Engineer: The target is the bacterial serine/threonine-protein kinase BtrW.

Target sequence: MKSGENLIVKIKNDIGAIAELREKVGAFCAANKMPLKSVNNVKLAVDEILTNVISYAFKDRDTHEIIVRAGLSQSFLHIEIEDDGWQFNPLRLPEPDIEKPLEERQIGGLGVYLVRKIMDGVEYRRENEKNILIMKKNIAIMQ

Starting binder: DVDEEIKELIRSLIELMAELALEGRSRKVVRKWLRKVAKIVRLRWPKDDPDYIEFMEALDEIRYLLSQ

The predicted pose of the binder on its target:
Amino acid sequence: MKSGENLIVKIKNDIGAIAELREKVGAFCAANKMPLKSVNNVKLAVDEILTNVISYAFKDRDTHEIIVRAGLSQSFLHIEIEDDGWQFNPLRLPEPDIEKPLEERQIGGLGVYLVRKIMDGVEYRRENEKNILIMKKNIAIMQ
Amino acid sequence: DVDEEIKELIRSLIELMAELALEGRSRKVVRKWLRKVAKIVRLRWPKDDPDYIEFMEALDEIRYLLSQ
Repeated sequence: MKSGENLIVKIKNDIGAIAELREKVGAFCAANKMPLKSVNNVKLAVDEILTNVISYAFKDRDTHEIIVRAGLSQSFLHIEIEDDGWQFNPLRLPEPDIEKPLEERQIGGLGVYLVRKIMDGVEYRRENEKNILIMKKNIAIMQ
Repeated sequence: DVDEEIKELIRSLIELMAELALEGRSRKVVRKWLRKVAKIVRLRWPKDDPDYIEFMEALDEIRYLLSQ
């Protein structure tokens, strides 16, 4: 992948597609000289969000498209995940509740908790029948 | 420290999974969480990191208990 280009990858709403996309995002980050720890955090965040989107945003058996866009702007990595599924905001999944038995905890909520901890910003919007989740990571602070 | 917070959460989850596995309870739930935590560990830490090794050894023990 060429340094400095925006990344745009389209995948189907299939759990099996996540690993390859995650590695493409990781390669994009590495090509833009992000530290290994930051690359790993971004890969984890992308994987967790896509897992939740595919698990919860599609209520039919039809094929749907997910578009992942990554780019650098003003010392931030921006990642946008767009899907055409049912309205679903992953950021509203309950955070881990240490007082609940494991059987009662929302497993997708662990993923979102991690994303909030390792990314510098995360936002959701619903536009034009699409879910749009945006994450950002500050790369100017990296050593 | 964000890294320590994540590690403490993982240790807590491992402990809960181990308890259920030892009791022979909720095996499907334990397997689901085990796969989730294992993926987090594999993506978060290099294989030669002491934390990676600690967590993967604990998860392997849970996997063994589930096979009994």

Analyst: Every structure and every effect on binding discussed here comes from computation, not experiment.

Engineer: Does S26Y/W33F in the binder compromise recognition of the target?

Analyst: Yes, predicted recognition is compromised. The binder's loop residue S26 hydrogen-bonds to target E103, whereas tyrosine finds no lasting partner. On helix 2, the smaller ring at 33 keeps target L102 and I107 and gains Q106, but gives up R105 and L110. Either substitution could be responsible, and the starting design remains the incumbent.

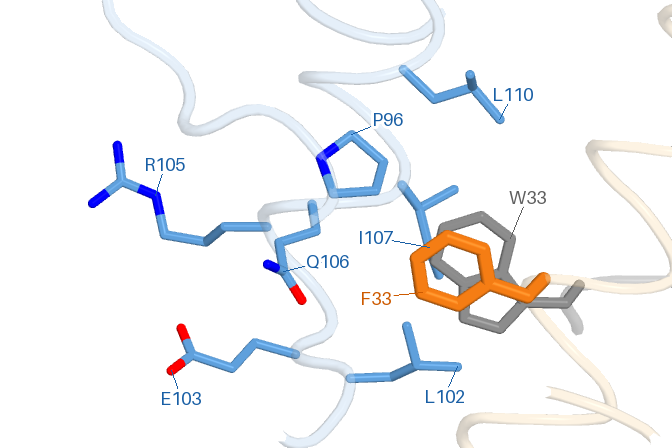
W33F near target L102, R105, I107 and L110, with the old side chain gray, the new one orange and target residues blue. These views use one predicted model apiece and draw its polar contacts as dashes; the description keeps to bonds found in a majority of the models.

Engineer: If we make L16F/M17F/S26G, do we lose affinity?

Analyst: Yes, predicted affinity falls sharply. Both helix 1 phenylalanines reach target L102, and the one at 16 also meets target R105, where the original residues made only glancing contact. Glycine, however, has no side chain to bond with target E103. The added aromatic contacts may not make up for that loss.

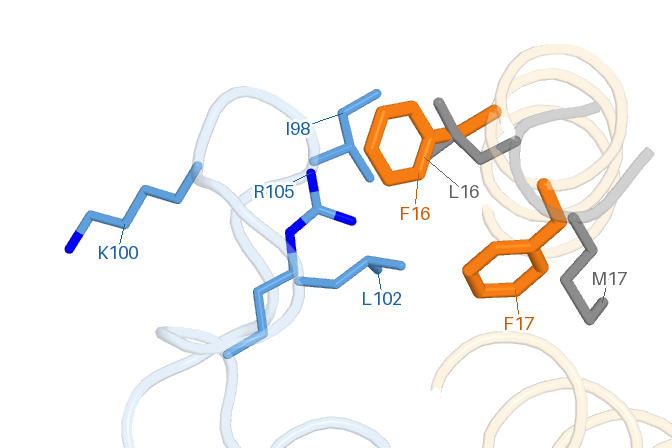
L16F and M17F beside target L102 and R105.

Engineer: Does the L9V/K32A/L43F variant hold on to the target more tightly?

Analyst: Seemingly not; its modelled grip loosens. Binder L9 spans target P96, L110 and Y113, but the shorter valine reaches only Y113. Alanine at 32 scarcely meets target I107, and phenylalanine at 43, on helix 2, trades target D47 for K43. Trimming two side chains plausibly leaves hydrophobic surface uncovered.

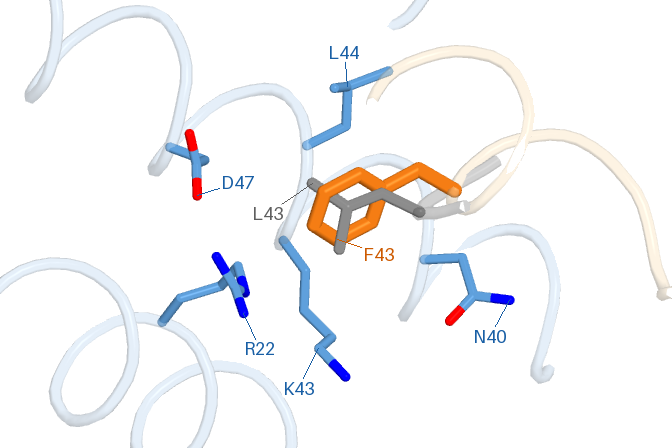
L43F among target R22, K43, L44 and D47.

Engineer: What is your verdict on D3W/M17W: a help, a hindrance, or neither?

Analyst: A major hindrance, by prediction. Binder D3, early in helix 1, only brushes target K37, while tryptophan there lies against target N41, L44 and I118. The other tryptophan meets target L102, and binder S26 sits less closely against target E103. These mostly added contacts don't explain so large a drop.

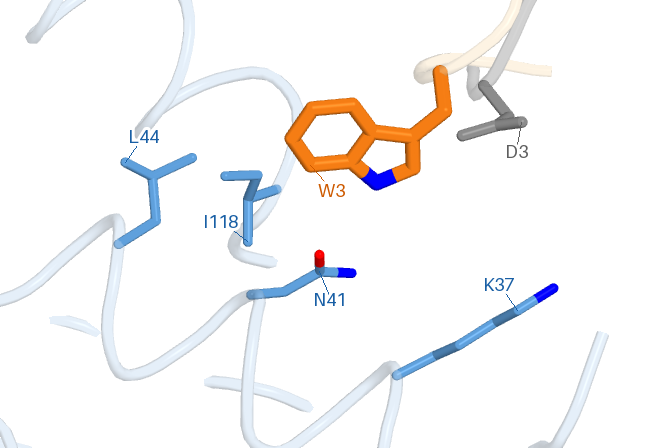
D3W with target K37, N41, L44 and I118.

Engineer: Would E5G/I6Y/K32P be preferred over the incumbent for engaging the target?

Analyst: No, the incumbent is predicted to bind better. Glycine removes binder E5's salt bridge to target K117, and proline at 32 nearly loses target I107. Tyrosine at 6 keeps target L114 and adds a hydrogen bond to target N41, but the binder's S26 bond disappears. Glycine and proline also tend to destabilize helices, which may contribute.

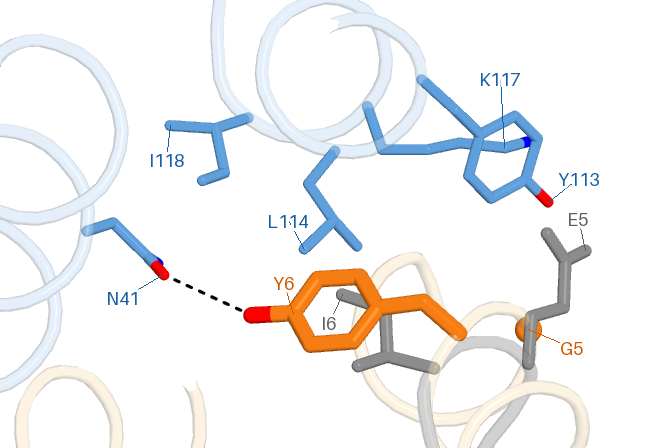
I6Y and E5G near target N41, L114 and K117.

Engineer: Does K32M/L43F compromise recognition?

Analyst: Yes, computed recognition suffers. Methionine preserves the lysine's contact with target I107. Phenylalanine again exchanges target D47 for K43, and binder I40 again loses target L44. That repetition suggests the ring disturbs neighboring packing, though it is never tested alone.

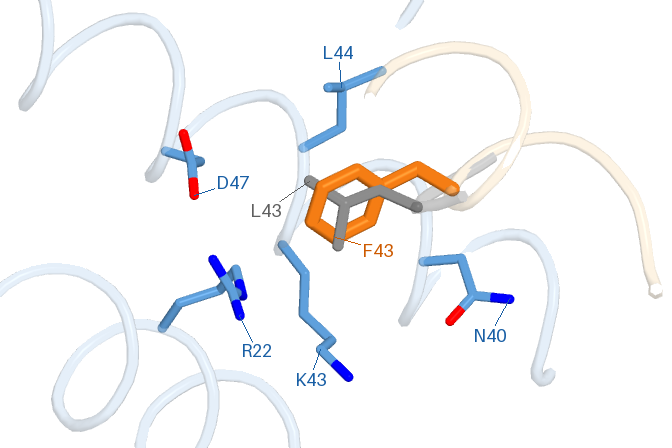
L43F beside target R22, K43, L44 and D47.

Engineer: If we make L13I/L16S/K39D, do we lose affinity?

Analyst: No, predicted affinity is about the same, and the incumbent stays. Aspartate at 39, on helix 2, gives up the lysine's salt bridge to target D47 and hydrogen bond to target T51. Meanwhile, isoleucine at 13 settles against target L110, and serine at 16 touches target L102 and hydrogen-bonds to R105. Gains may offset losses, or the lysine may matter little.

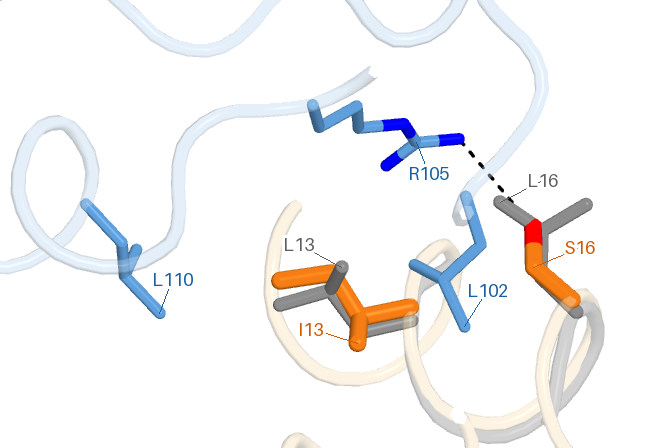
L13I and L16S facing target L102, R105 and L110.

Engineer: Does L13Y/L43I hold on more tightly?

Analyst: Seemingly yes; the modelled grip improves, and this becomes the incumbent. Binder L13 only grazes target L102, R105 and L110, whereas tyrosine's longer ring rests against all three. Isoleucine at 43 adds target K43 while retaining R22, L44 and D47. Binder W33 also gains a hydrogen bond to the backbone of target L102. Both sites appear better filled, though the credit can't be divided.

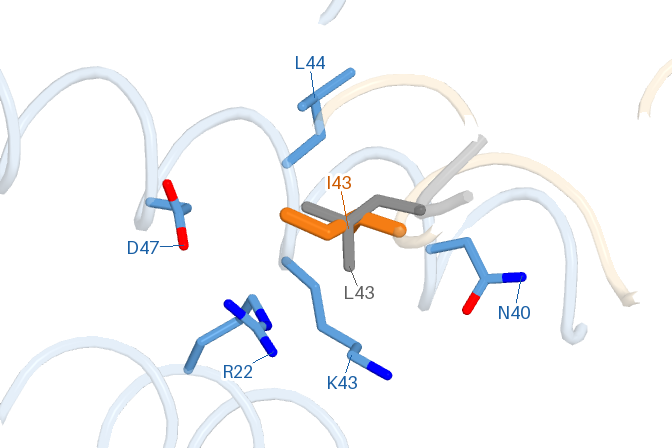
L43I among target R22, K43, L44 and D47.

Engineer: Is Y13L/I43N/R44F a help, a hindrance, or neither?

Analyst: A large predicted hindrance. Restoring leucine at 13 reduces those contacts to grazes again. Polar asparagine at 43 keeps only target L44. Phenylalanine at 44 also meets target L44, but lacks the arginine's hydrogen bonds to target N40 and N41. Undoing the recent packing gains probably accounts for much of the fall.

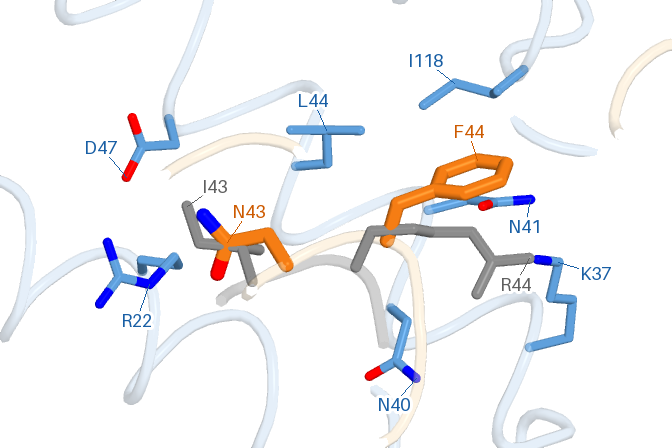
I43N and R44F near target R22, N40, N41, L44 and D47.

Engineer: Would L20A/K36E/I43V be preferred over the incumbent?

Analyst: No, the incumbent binds better in the predictions. Binder K36, on helix 2, pairs with target E48 and lies along I107 and L110; glutamate loses those contacts and puts like charges together. Alanine at 20 no longer reaches target L102 or E103, and valine at 43 loses target D47. Repulsion and thinner packing are both plausible causes.

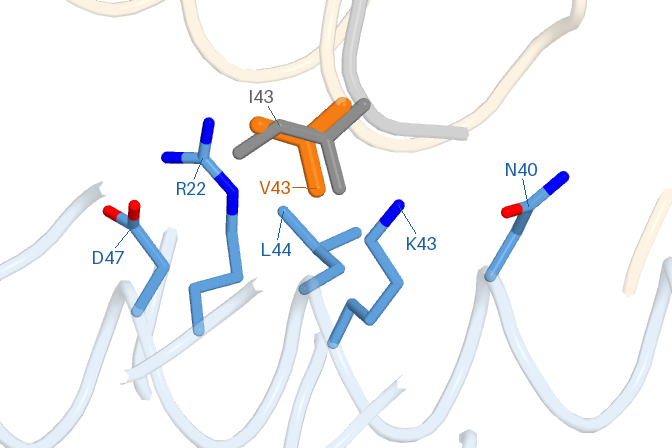
I43V with target R22, K43, L44 and D47.

Engineer: Does D3A/L9N/Y13M compromise recognition?

Analyst: Yes, modelled recognition weakens. Alanine at 3 leaves target K37. Asparagine at 9 keeps target Y113 but loses L110, and methionine at 13 retains only target L102. Binder W33's bond to the target backbone goes too. With both 9 and 13 withdrawn from target L110, I suspect that hydrophobic patch is poorly covered.

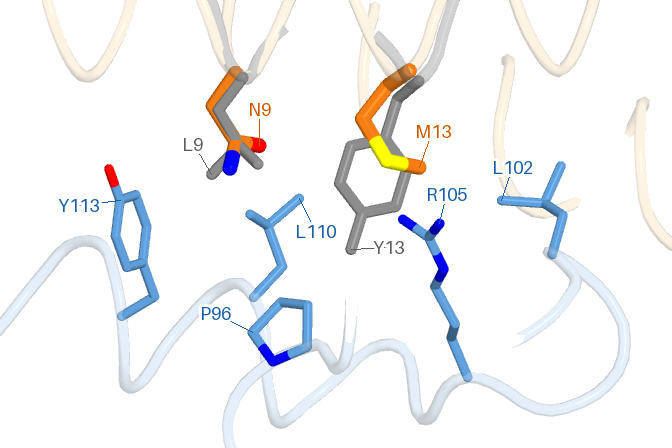
Y13M and L9N near target L102, R105, L110 and Y113.

Engineer: If we make W33F/R44A, do we lose affinity?

Analyst: No, computed affinity is roughly kept, so the incumbent stands. Phenylalanine lacks the indole NH that can bond to target L102's backbone, and it loses target Q106 and L110. Alanine gives up the bonds to target N40 and N41 and makes a backbone bond to target K37. It also removes a positive charge near that lysine, which might compensate.

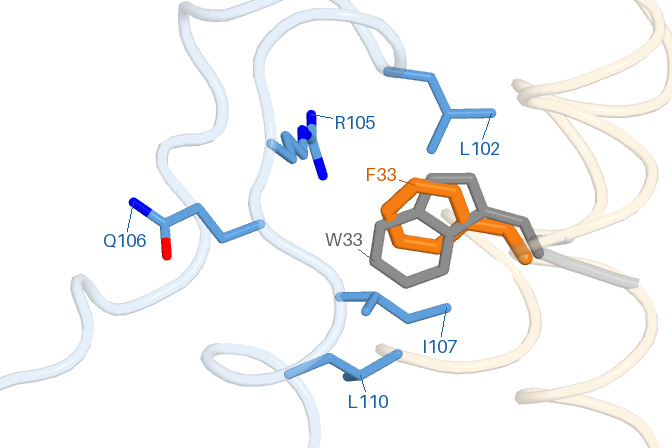
W33F against target L102, R105, Q106, I107 and L110.

Engineer: Does D3E/R44Y/M56S hold on more tightly?

Analyst: Seemingly yes; predicted binding strengthens, giving us a new incumbent. Tyrosine at 44 leans on target L44, replacing the arginine's hydrogen bonds and its like-charge encounter with target K37. Glutamate at 3 drops its contact with that lysine, and position 56, on helix 3, has no stable target contact either way. Elsewhere, binder E5 bonds to target Y113 and binder P46 meets target L36, while binder R25 loses its salt bridge to target E103. Swapping repulsion for hydrophobic contact may help, but phenylalanine at 44 appeared in a losing variant, so context matters.

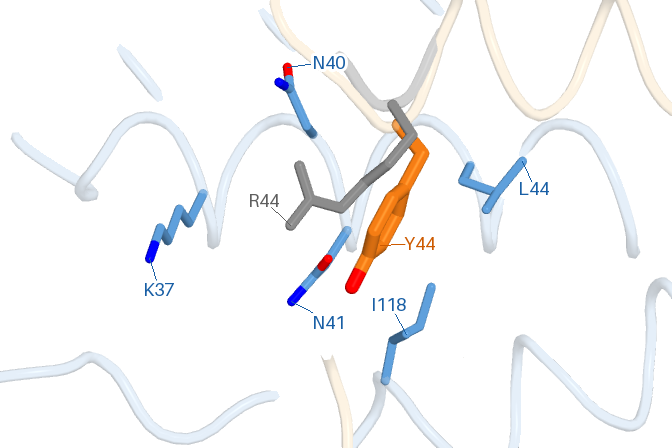
R44Y near target K37, N40, N41 and L44.

Engineer: What is your verdict on I6M/S26N/I43Y?

Analyst: A severe hindrance, as modelled. Methionine at 6 keeps target L114 and adds K117, and asparagine at 26 still bonds to target E103, though less closely nestled. Tyrosine at 43 bonds to target R22 but abandons K43 and D47. Binder E5 and K39 lose their bonds to target Y113 and T51. As with phenylalanine, a ring at 43 may fit badly.

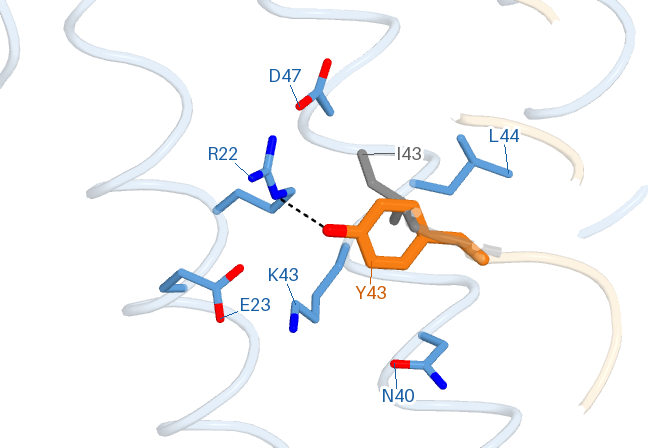
I43Y among target R22, K43, L44 and D47.

Engineer: Would S26Y/Y44V be preferred over the incumbent?

Analyst: No, the incumbent is expected to bind better. Tyrosine at 26 touches target E103 without the serine's hydrogen bond. Valine at 44 keeps target L44 and adds a backbone bond to target N40, while binder E5's bond to target Y113 disappears. A small polar residue seems to suit the loop, although the valine could share the blame.

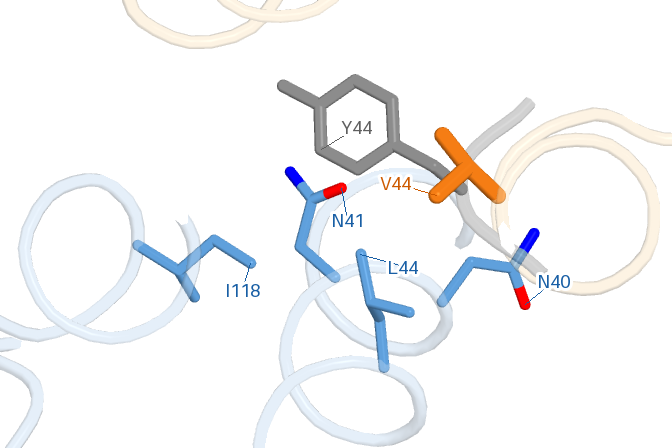
Y44V beside target N40, N41 and L44.

Engineer: Does V29T/K39Q/I40W compromise recognition?

Analyst: Yes, predicted recognition is heavily compromised. Threonine at 29 keeps target L102 and E103. Glutamine at 39 retains just a hydrogen bond to target D47. Tryptophan at 40, on helix 2, keeps target L44, L110 and L114 and adds a bond to E48. However, binder L9 loses target Y113 and binder Y44 loses target L44, suggesting that the bulky ring displaces surrounding contacts.

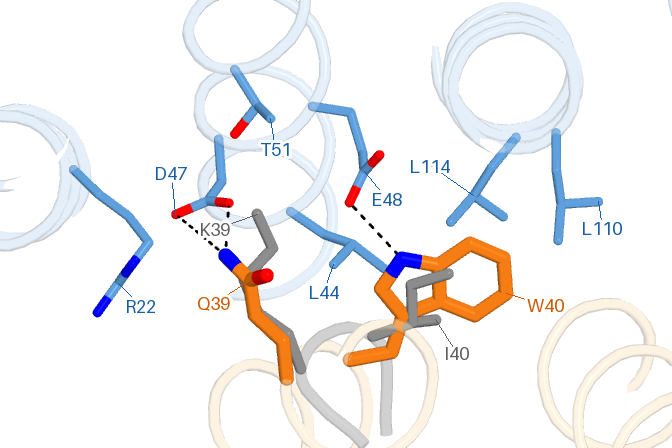
I40W and K39Q with target L44, D47, E48, L110 and L114.

Engineer: If we make L20F/K39M, do we lose affinity?

Analyst: No, expected affinity holds about level, and we keep the incumbent. Methionine forfeits the salt bridge to target D47 and the bond to T51. Phenylalanine at 20, on helix 1, adds target E103 to L102, and binder R25 regains its salt bridge to target E103. Again, binder K39 looks replaceable, at least alongside gains elsewhere.

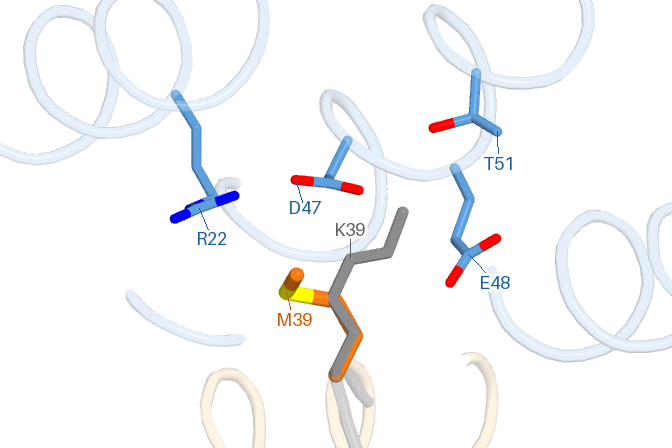
K39M near target R22, D47 and T51.

Engineer: Does I6N/K32I/I43V hold on more tightly?

Analyst: Seemingly not; its computed grip loosens greatly. Asparagine at 6 still meets target L114, but offers a polar amide to a hydrophobic partner. Isoleucine at 32 hardly reaches target I107, valine at 43 again misses target D47, and binder E5 loses its bond to target Y113. Several modest losses may add up.

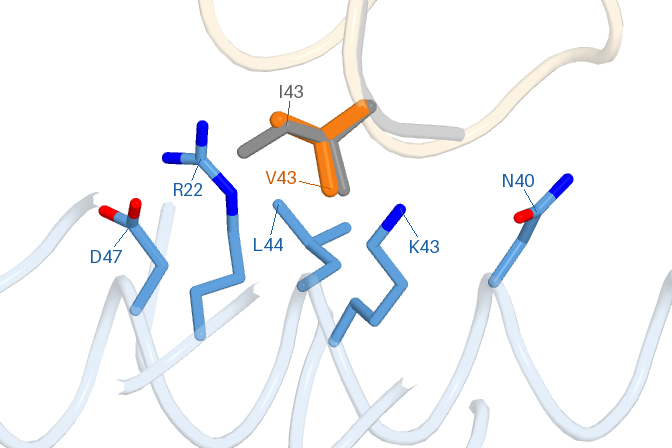
I43V beside target R22, K43, L44 and D47.

Engineer: Which design comes out best overall?

Analyst: The one carrying D3E/L13Y/L43I/R44Y/M56S. It is predicted to bind far better than the start, and its modelled interface is confident.

Final binder: DVEEEIKELIRSYIELMAELALEGRSRKVVRKWLRKVAKIVRIYWPKDDPDYIEFSEALDEIRYLLSQ

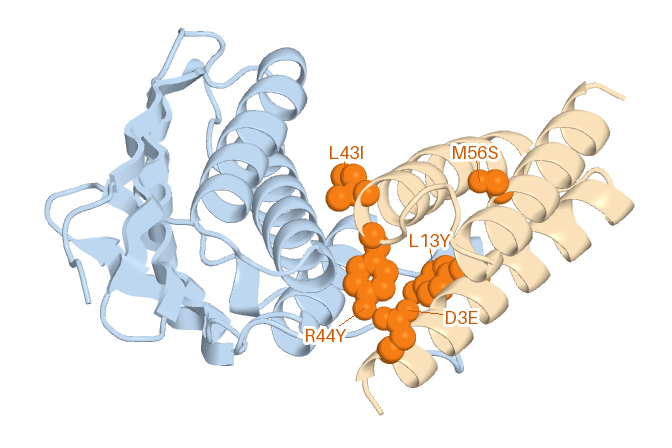
The whole final complex, with the target pale blue, the binder pale orange and side chains that differ from the start as orange spheres.

Engineer: What does this target want from a binder?

Analyst: The predictions favor well-fitted hydrophobic coverage, with the caveat that every variant combines substitutions. Binder Y13 and W33 supply rings against target L102, R105 and L110, although phenylalanine at 33 is tolerated in one pairing. Aliphatic residues at binder 6, 9 and 40 together cover target L110, Y113 and L114. At binder 43, isoleucine looks best suited to span target R22, K43, L44 and D47, with tyrosine next door against target L44.

The favored polar pairs are binder S26 with target E103, binder E5 with target K117 and Y113, and binder K36 with target E48. Binder K32's long side chain reaches target I107, while position 39 appears more forgiving.

The predictions argue against rings at binder 40 or 43, smaller or polar residues at 6, 9 or 43, an acid at 36, replacing S26, and glycine or proline within the helices. Extra bulk can add contacts and still lower predicted affinity.